The target was the Gp37 protein from Oxalobacteraceae.

Target sequence: MNSAQFGLVGALAELLQAEPALADGRVYRSRARAIGVDMPRAVVVRIERSTSTLADVIGGPTTWASLIHIECYARASGAAPDAEADALVVSVFDRLATSPTLGGAAMSVEPLAGDTLGWDVDELDSKLACITAKFVVMHQTTGRTLT

Starting minibinder: MSEEERLKEEVLEMRRKVAEEPEKQYEEARERFMEAHERYEEARRRGASREELRALAEADNAYLELWAEVFRKRREAERRRQ

Backbone model:
Amino acid sequence: MNSAQFGLVGALAELLQAEPALADGRVYRSRARAIGVDMPRAVVVRIERSTSTLADVIGGPTTWASLIHIECYARASGAAPDAEADALVVSVFDRLATSPTLGGAAMSVEPLAGDTLGWDVDELDSKLACITAKFVVMHQTTGRTLT
Amino acid sequence: MSEEERLKEEVLEMRRKVAEEPEKQYEEARERFMEAHERYEEARRRGASREELRALAEADNAYLELWAEVFRKRREAERRRQ
Repeated sequence: MNSAQFGLVGALAELLQAEPALADGRVYRSRARAIGVDMPRAVVVRIERSTSTLADVIGGPTTWASLIHIECYARASGAAPDAEADALVVSVFDRLATSPTLGGAAMSVEPLAGDTLGWDVDELDSKLACITAKFVVMHQTTGRTLT
Repeated sequence: MSEEERLKEEVLEMRRKVAEEPEKQYEEARERFMEAHERYEEARRRGASREELRALAEADNAYLELWAEVFRKRREAERRRQ
């Protein structure tokens, strides 16, 4: 049995893996290992935190605001990896626009205003670039459960 | 008045508005969260003190909770009108 938060991350990963898959299908829901030299592109979907409010009526749904990061990694041998990461994050936004409710997993998906995109410039590997896109997702669970 | 005290007072004022007229607070609650989160992230990036980061994180969390509450109450009111 999986929480709504786990299902939300799964729905995002499935959307990004749908044909044609972003990053050649290298879409992960947790970064269990470093991005290797054999991975020219990768996307990591992370939940940063999730905050809830309860319905006024007993048995009514719990509403969640989940802060999501979508990390877009690109590695290029001899090329500008920042351009590859840029193209990937553009594709992520285009893909999200096609599924604003993530097949029912979300009630809304909003880009984080002001700090929407973050570039990682503190890297030990000059051929690896990362652009992180940030979103708030509103969603609900049945009663006072995680499902 | 210290920055921490000012942040806490702003959150309390928003809580009062949400308690009194929740359906009217959607855009303000959203904007307050967006501003609070940006400030927290900027402070994190520049390596702000533990005390400053704690105060900003508390406001960030409080505003996200308030936005979710107003989102819920607005959706409930819409359903009642249908």

All structures and changes in binding described here were predicted by computation, and none was checked by measurement.

With N61E and A68Y, both in helix 3, the binder was predicted to hold the target far less firmly. In the parent, the best design so far, Asn61 hydrogen-bonded to target Arg49, while Ala68 grazed target Thr53, Thr63, Ala65 and Met138. The variant could not be placed reliably, but tyrosine may have been too bulky for alanine's space.

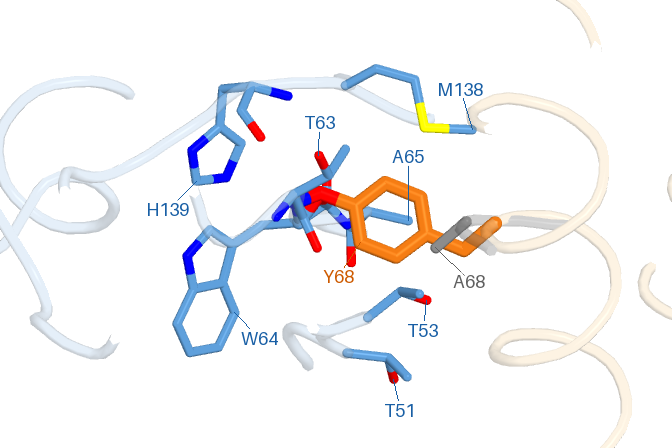
A68Y near target Thr53, Thr63, Ala65 and Met138, with the old side chain gray, the new one orange and target residues blue. Here and below, any dashes link polar atoms that lie close in one sampled model; the description keeps to bonds found in a majority of the models.

In the model, N61Y, F71L and K73Q appeared to leave the binder far worse at binding. In helix 3, Phe71 had rested against target Met107, Ser108 and Met138, and Lys73 had brushed target Asp56. No dependable complex emerged. Leucine may have covered the methionines less well, though tyrosine could also have disturbed the bond from position 61.

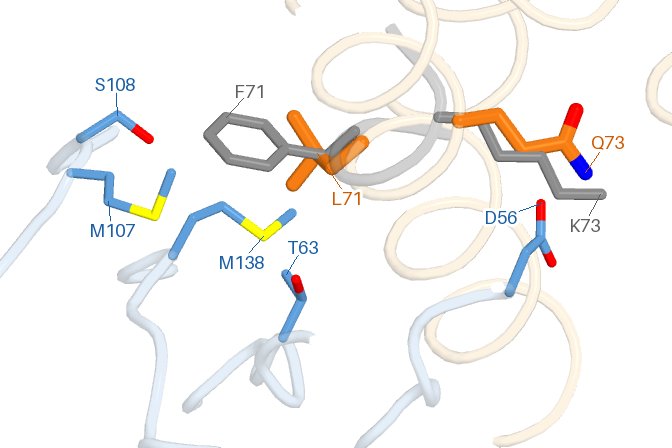
F71L and K73Q, overlaid on the parent's pose, near target Asp56, Met107 and Met138.

The Y26H, A68Y and R72V variant's predicted binding fell far below the parent's. Tyr26, in helix 2, had hydrogen-bonded to target Glu110. Arg72, in helix 3, had bonded to the target's Leu54 backbone, lain against Ala55 and Thr63, and formed a salt bridge with Asp56. Valine could supply neither that reach nor that charge, a plausible reason why docking became uncertain.

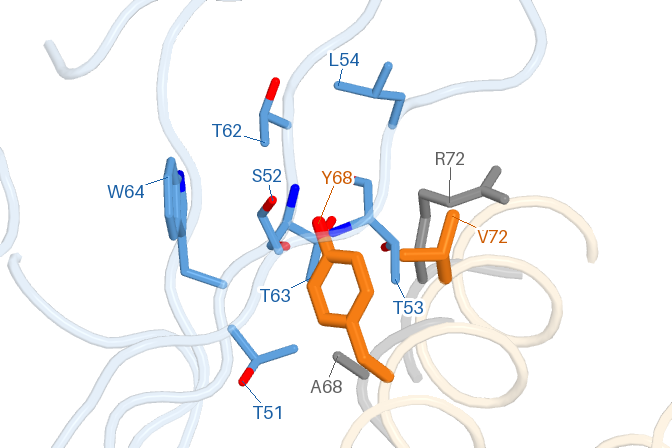
A68Y and R72V, overlaid on the parent's pose, near target Thr53, Leu54 and Thr63.

With L64K and R75V, the modelled grip was far weaker and the binding position unresolved. These helix 3 substitutions replaced Leu64, which lay on target Thr51 and Ala65, and Arg75, which leaned on target Met107. Lysine probably brought charge into a spot suited to nonpolar packing, while valine may have been too short to reach the methionine.

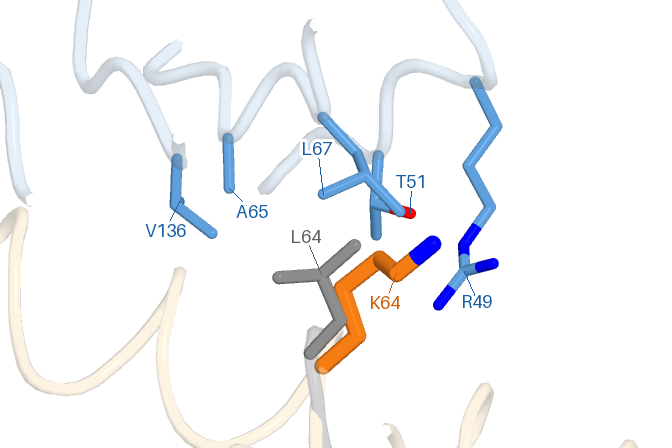
L64K, overlaid on the parent's pose, near target Arg49, Thr51 and Ala65.

R16Y, E69V and F71K appeared to make the binder a far poorer partner in the model, with no trustworthy placement. Arg16, in helix 1, had made no lasting contact, and Glu69, in helix 3, had touched target Thr53. The likeliest cost was putting a charged lysine where Phe71 had covered the target's methionines.

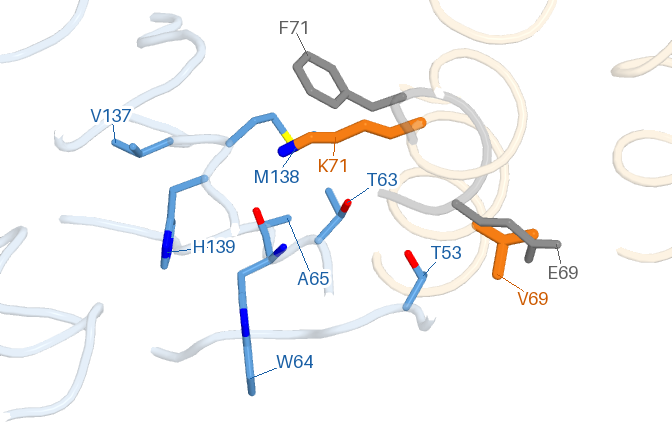
F71K and E69V, overlaid on the parent's pose, near target Thr53, Thr63 and Met138.

The L64V, A68Q and R72E variant greatly underperformed the parent in predicted binding. Valine shortened the side chain over target Thr51 and Ala65, glutamine enlarged position 68, and glutamate put a negative charge where Arg72 had paired with target Asp56. Without a credible complex, these possible costs could not be separated.

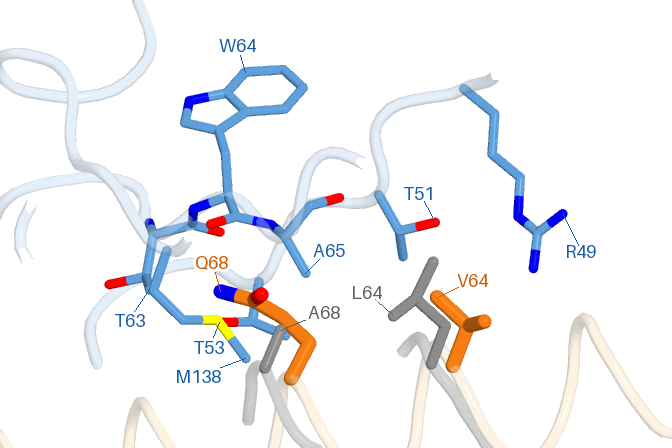
L64V and A68Q, overlaid on the parent's pose, near target Thr51, Ala65 and Met138.

With F71Q and R75E, the binder was expected to hold on far less firmly, and its placement was doubtful. Both original residues had packed against target Met107, one helical turn apart. Exchanging a ring for an amide, and a long basic side chain for a shorter acid, probably left that methionine poorly covered.

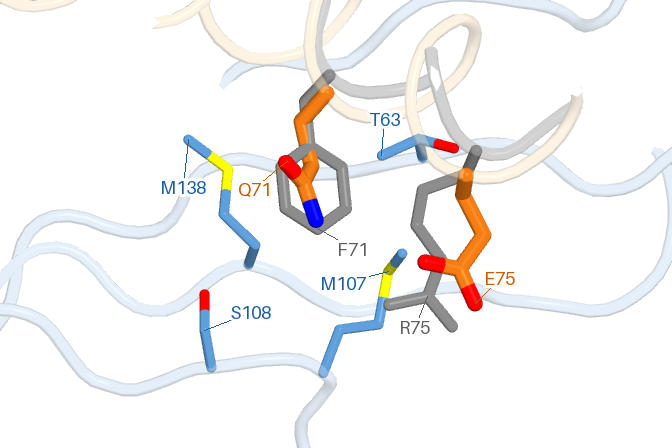
F71Q and R75E near target Met107, Ser108 and Met138.

In the model, Y26F and R75Q left the binder far worse at binding, with no convincing docked arrangement. Phenylalanine lacked the hydroxyl that Tyr26 had offered target Glu110. Glutamine was shorter than the arginine beside target Met107, and uncharged. Either change could have mattered.

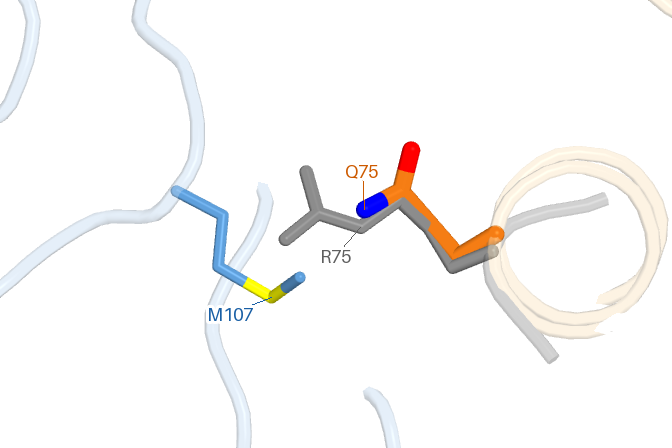
R75Q beside target Met107.

Predicted binding for H37W, R72H and K73N trailed the parent's by a wide margin. His37, in helix 2, had packed against target Leu112, where tryptophan might have been too large. The other substitutions removed the positive charges near target Asp56. The complex was too uncertain to distinguish these explanations.

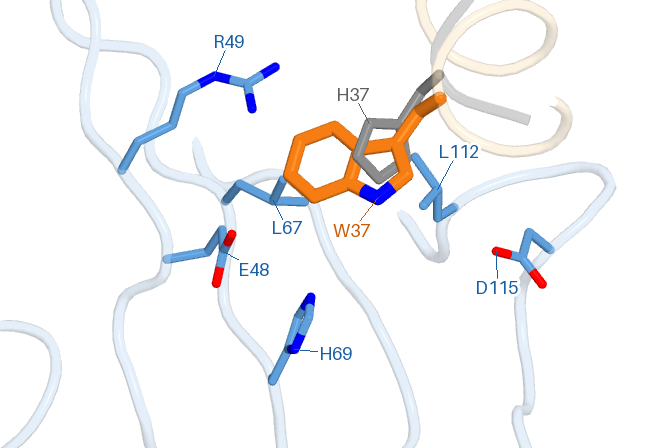
H37W, overlaid on the parent's pose, near target Arg49, Leu112 and Asp115.

With K24E, R30A and F71Q, the computed hold was far looser and could not be located with confidence. In helix 2, Lys24 had no persistent contact, but Arg30 had formed a salt bridge with target Glu110. Alanine could not replace it, and losing the Phe71 ring probably added to the damage.

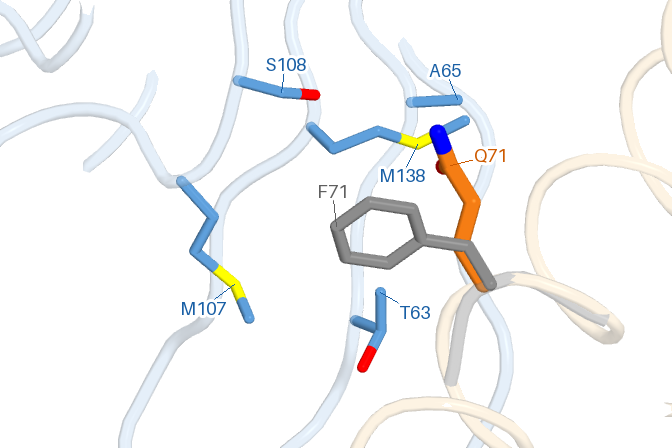
F71Q, overlaid on the parent's pose, near target Met107, Ser108 and Met138.

E41M, F71Y and R72Q appeared to leave the modelled binder far weaker, again without a reliable fit. Methionine removed the like-charge pairing of Glu41, in helix 2, with target Asp115. Any relief was apparently outweighed by adding a hydroxyl near the target's methionines, losing Arg72's salt bridge, or both.

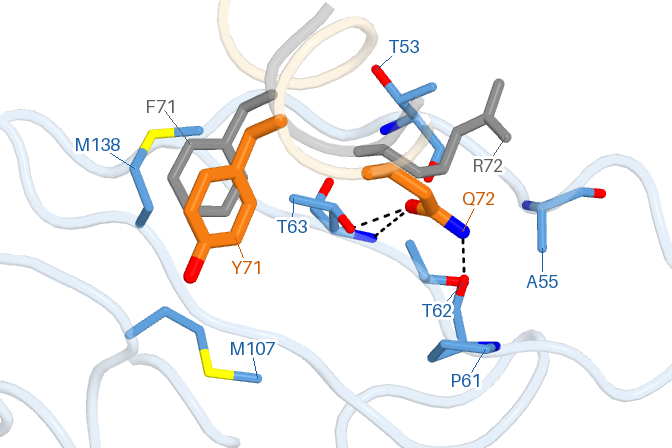
R72Q and F71Y near target Ala55, Thr63, Met107 and Met138.

The M34Y, E41Q and N61Q variant outperformed the parent in predicted binding. In helix 2, Tyr34 kept methionine's packing on target Leu112 and Ala113 while adding hydrogen bonds to target Glu110 and the Pro111 backbone. Gln41 only skimmed target Asp115, without glutamate's repulsion. Gln61, longer than asparagine, retained the bond to target Arg49 and also bonded to and packed against Thr51. Binder Phe33 and Leu64 gained contact with target Leu67. Any of the substitutions could have helped, and all passed into the new parent.

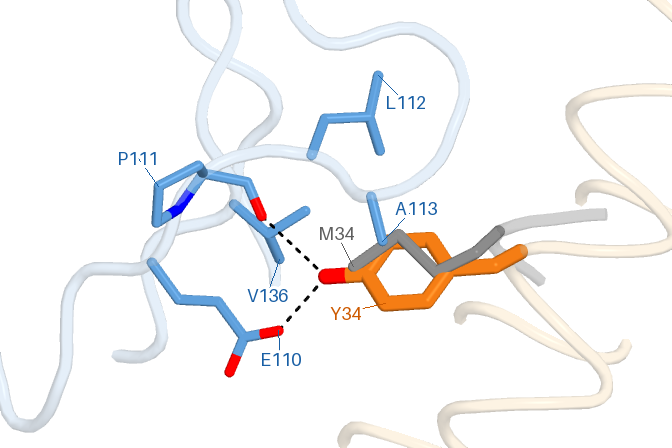
M34Y near target Glu110, Pro111, Leu112 and Ala113.

With L12E and E38S, the binder was predicted to hold the target more firmly, and both were kept. Position 12, in helix 1, made no stable contact before or after. Glu38, in helix 2, had grazed target Gly114 and Asp115, whereas serine stayed clear, perhaps easing repulsion. Elsewhere, Arg72 recovered its bond to the target's Leu54 backbone, but Phe33 left target Leu112 and Glu76 approached the like-charged target Asp56. These mixed shifts did not clearly explain the gain.

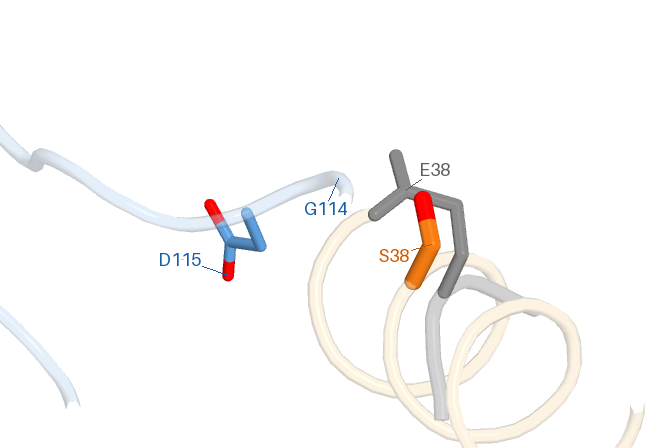
E38S near target Gly114 and Asp115.

In the model, R30A and F71Q left the binder far worse at binding than this updated parent, and its position became unreliable. The accumulated gains evidently could not offset removing both the salt bridge to target Glu110 and the ring over Met107 and Met138.

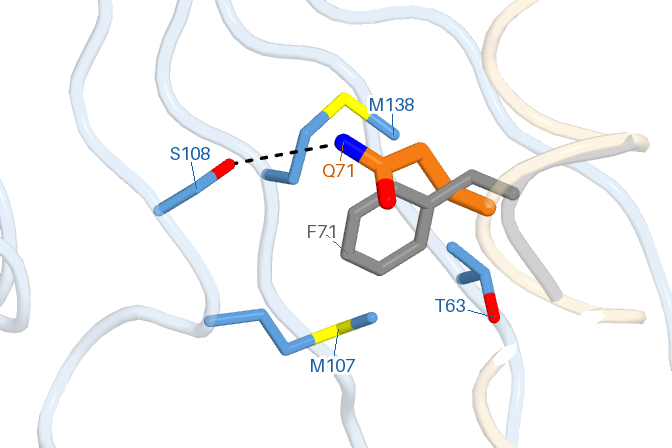
F71Q near target Thr63, Met107, Ser108 and Met138.

The E21N, R44K and R75K variant surpassed the parent in computed binding and replaced it. Loop position 21 stayed out of regular contact, and Lys44, in helix 2, gave up arginine's faint touch on target Glu48. Lys75 still packed against target Met107, suggesting that a long, positive side chain suited this position. Binder Arg45 regained a salt bridge with target Asp115, Arg72 bonded to target Thr53, and Phe71 moved from target Ser108 to Thr63, while Glu69 loosened from target Thr53. The benefit may therefore have been indirect.

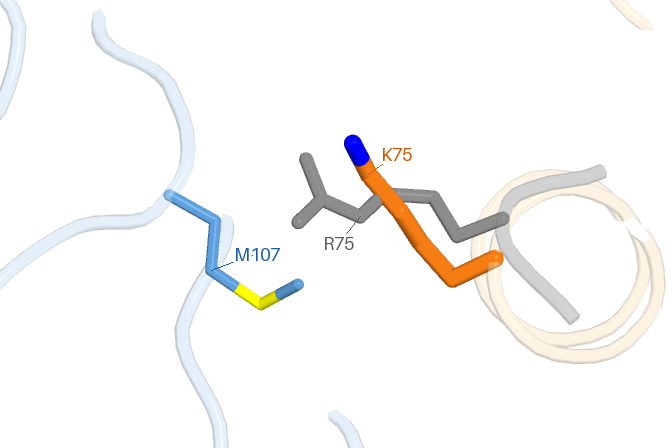
R75K beside target Met107.

With Y26D, L64F and E69I, the modelled binder held the target more firmly, and all were retained. Tyr26 no longer had a steady contact in the parent, and aspartate made none. Phe64 kept leucine's contacts with target Thr51, Ala65 and Leu67 and extended to Arg49, Ser66 and Val136. Ile69 packed against target Thr53, which glutamate had only brushed, and binder Phe33 returned from target Leu67 to Leu112. Broader nonpolar coverage of the target's strands was the likely benefit.

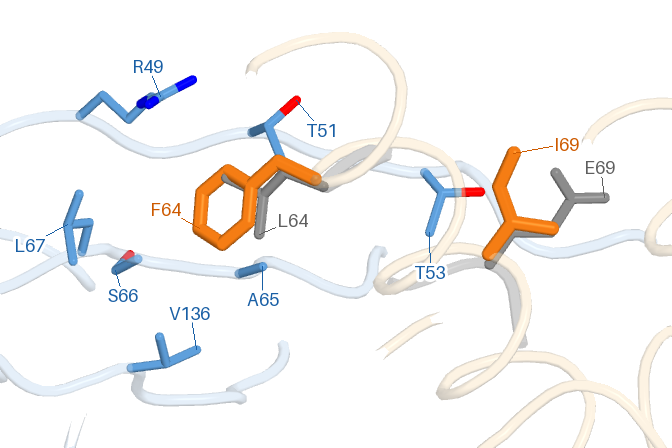
L64F and E69I near target Arg49, Thr51, Thr53, Ala65, Leu67 and Val136.

This design was the best overall, with a confidently modelled interface and far better predicted binding than the start.

Final minibinder: MSEEERLKEEVEEMRRKVAENPEKQDEEARERFYEAHSRYQEAKRRGASREELRALAEADQAYFELWAIVFRKRKEAERRRQ

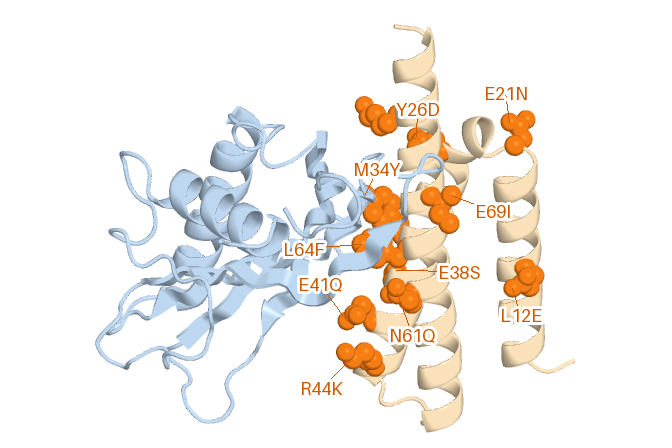
The final complex, with the target pale blue, the binder pale orange and side chains that differ from the start as orange spheres.

The predictions favored a nonpolar face on binder helix 3: Phe64, Trp67, Ile69 and Phe71 covering the target's strands, including Thr51, Thr53, Val136 and Met138, with a long, positive residue at 75 beside target Met107. Around it, they favored Gln61 bonding to target Arg49 and Thr51, and Tyr34 combining packing with hydrogen bonds around target Glu110 to Ala113. Binder Arg30, Arg45 and Arg72 met target Glu110, Asp115 and Asp56, respectively, while binder Asp60 paired with target Arg49.

The predictions argued against replacing Phe71 or Arg72, enlarging Ala68, putting a small or charged residue at 64, or leaving acidic side chains near target Asp115. Because every substitution was tested alongside others, these preferences remained inferences from combinations.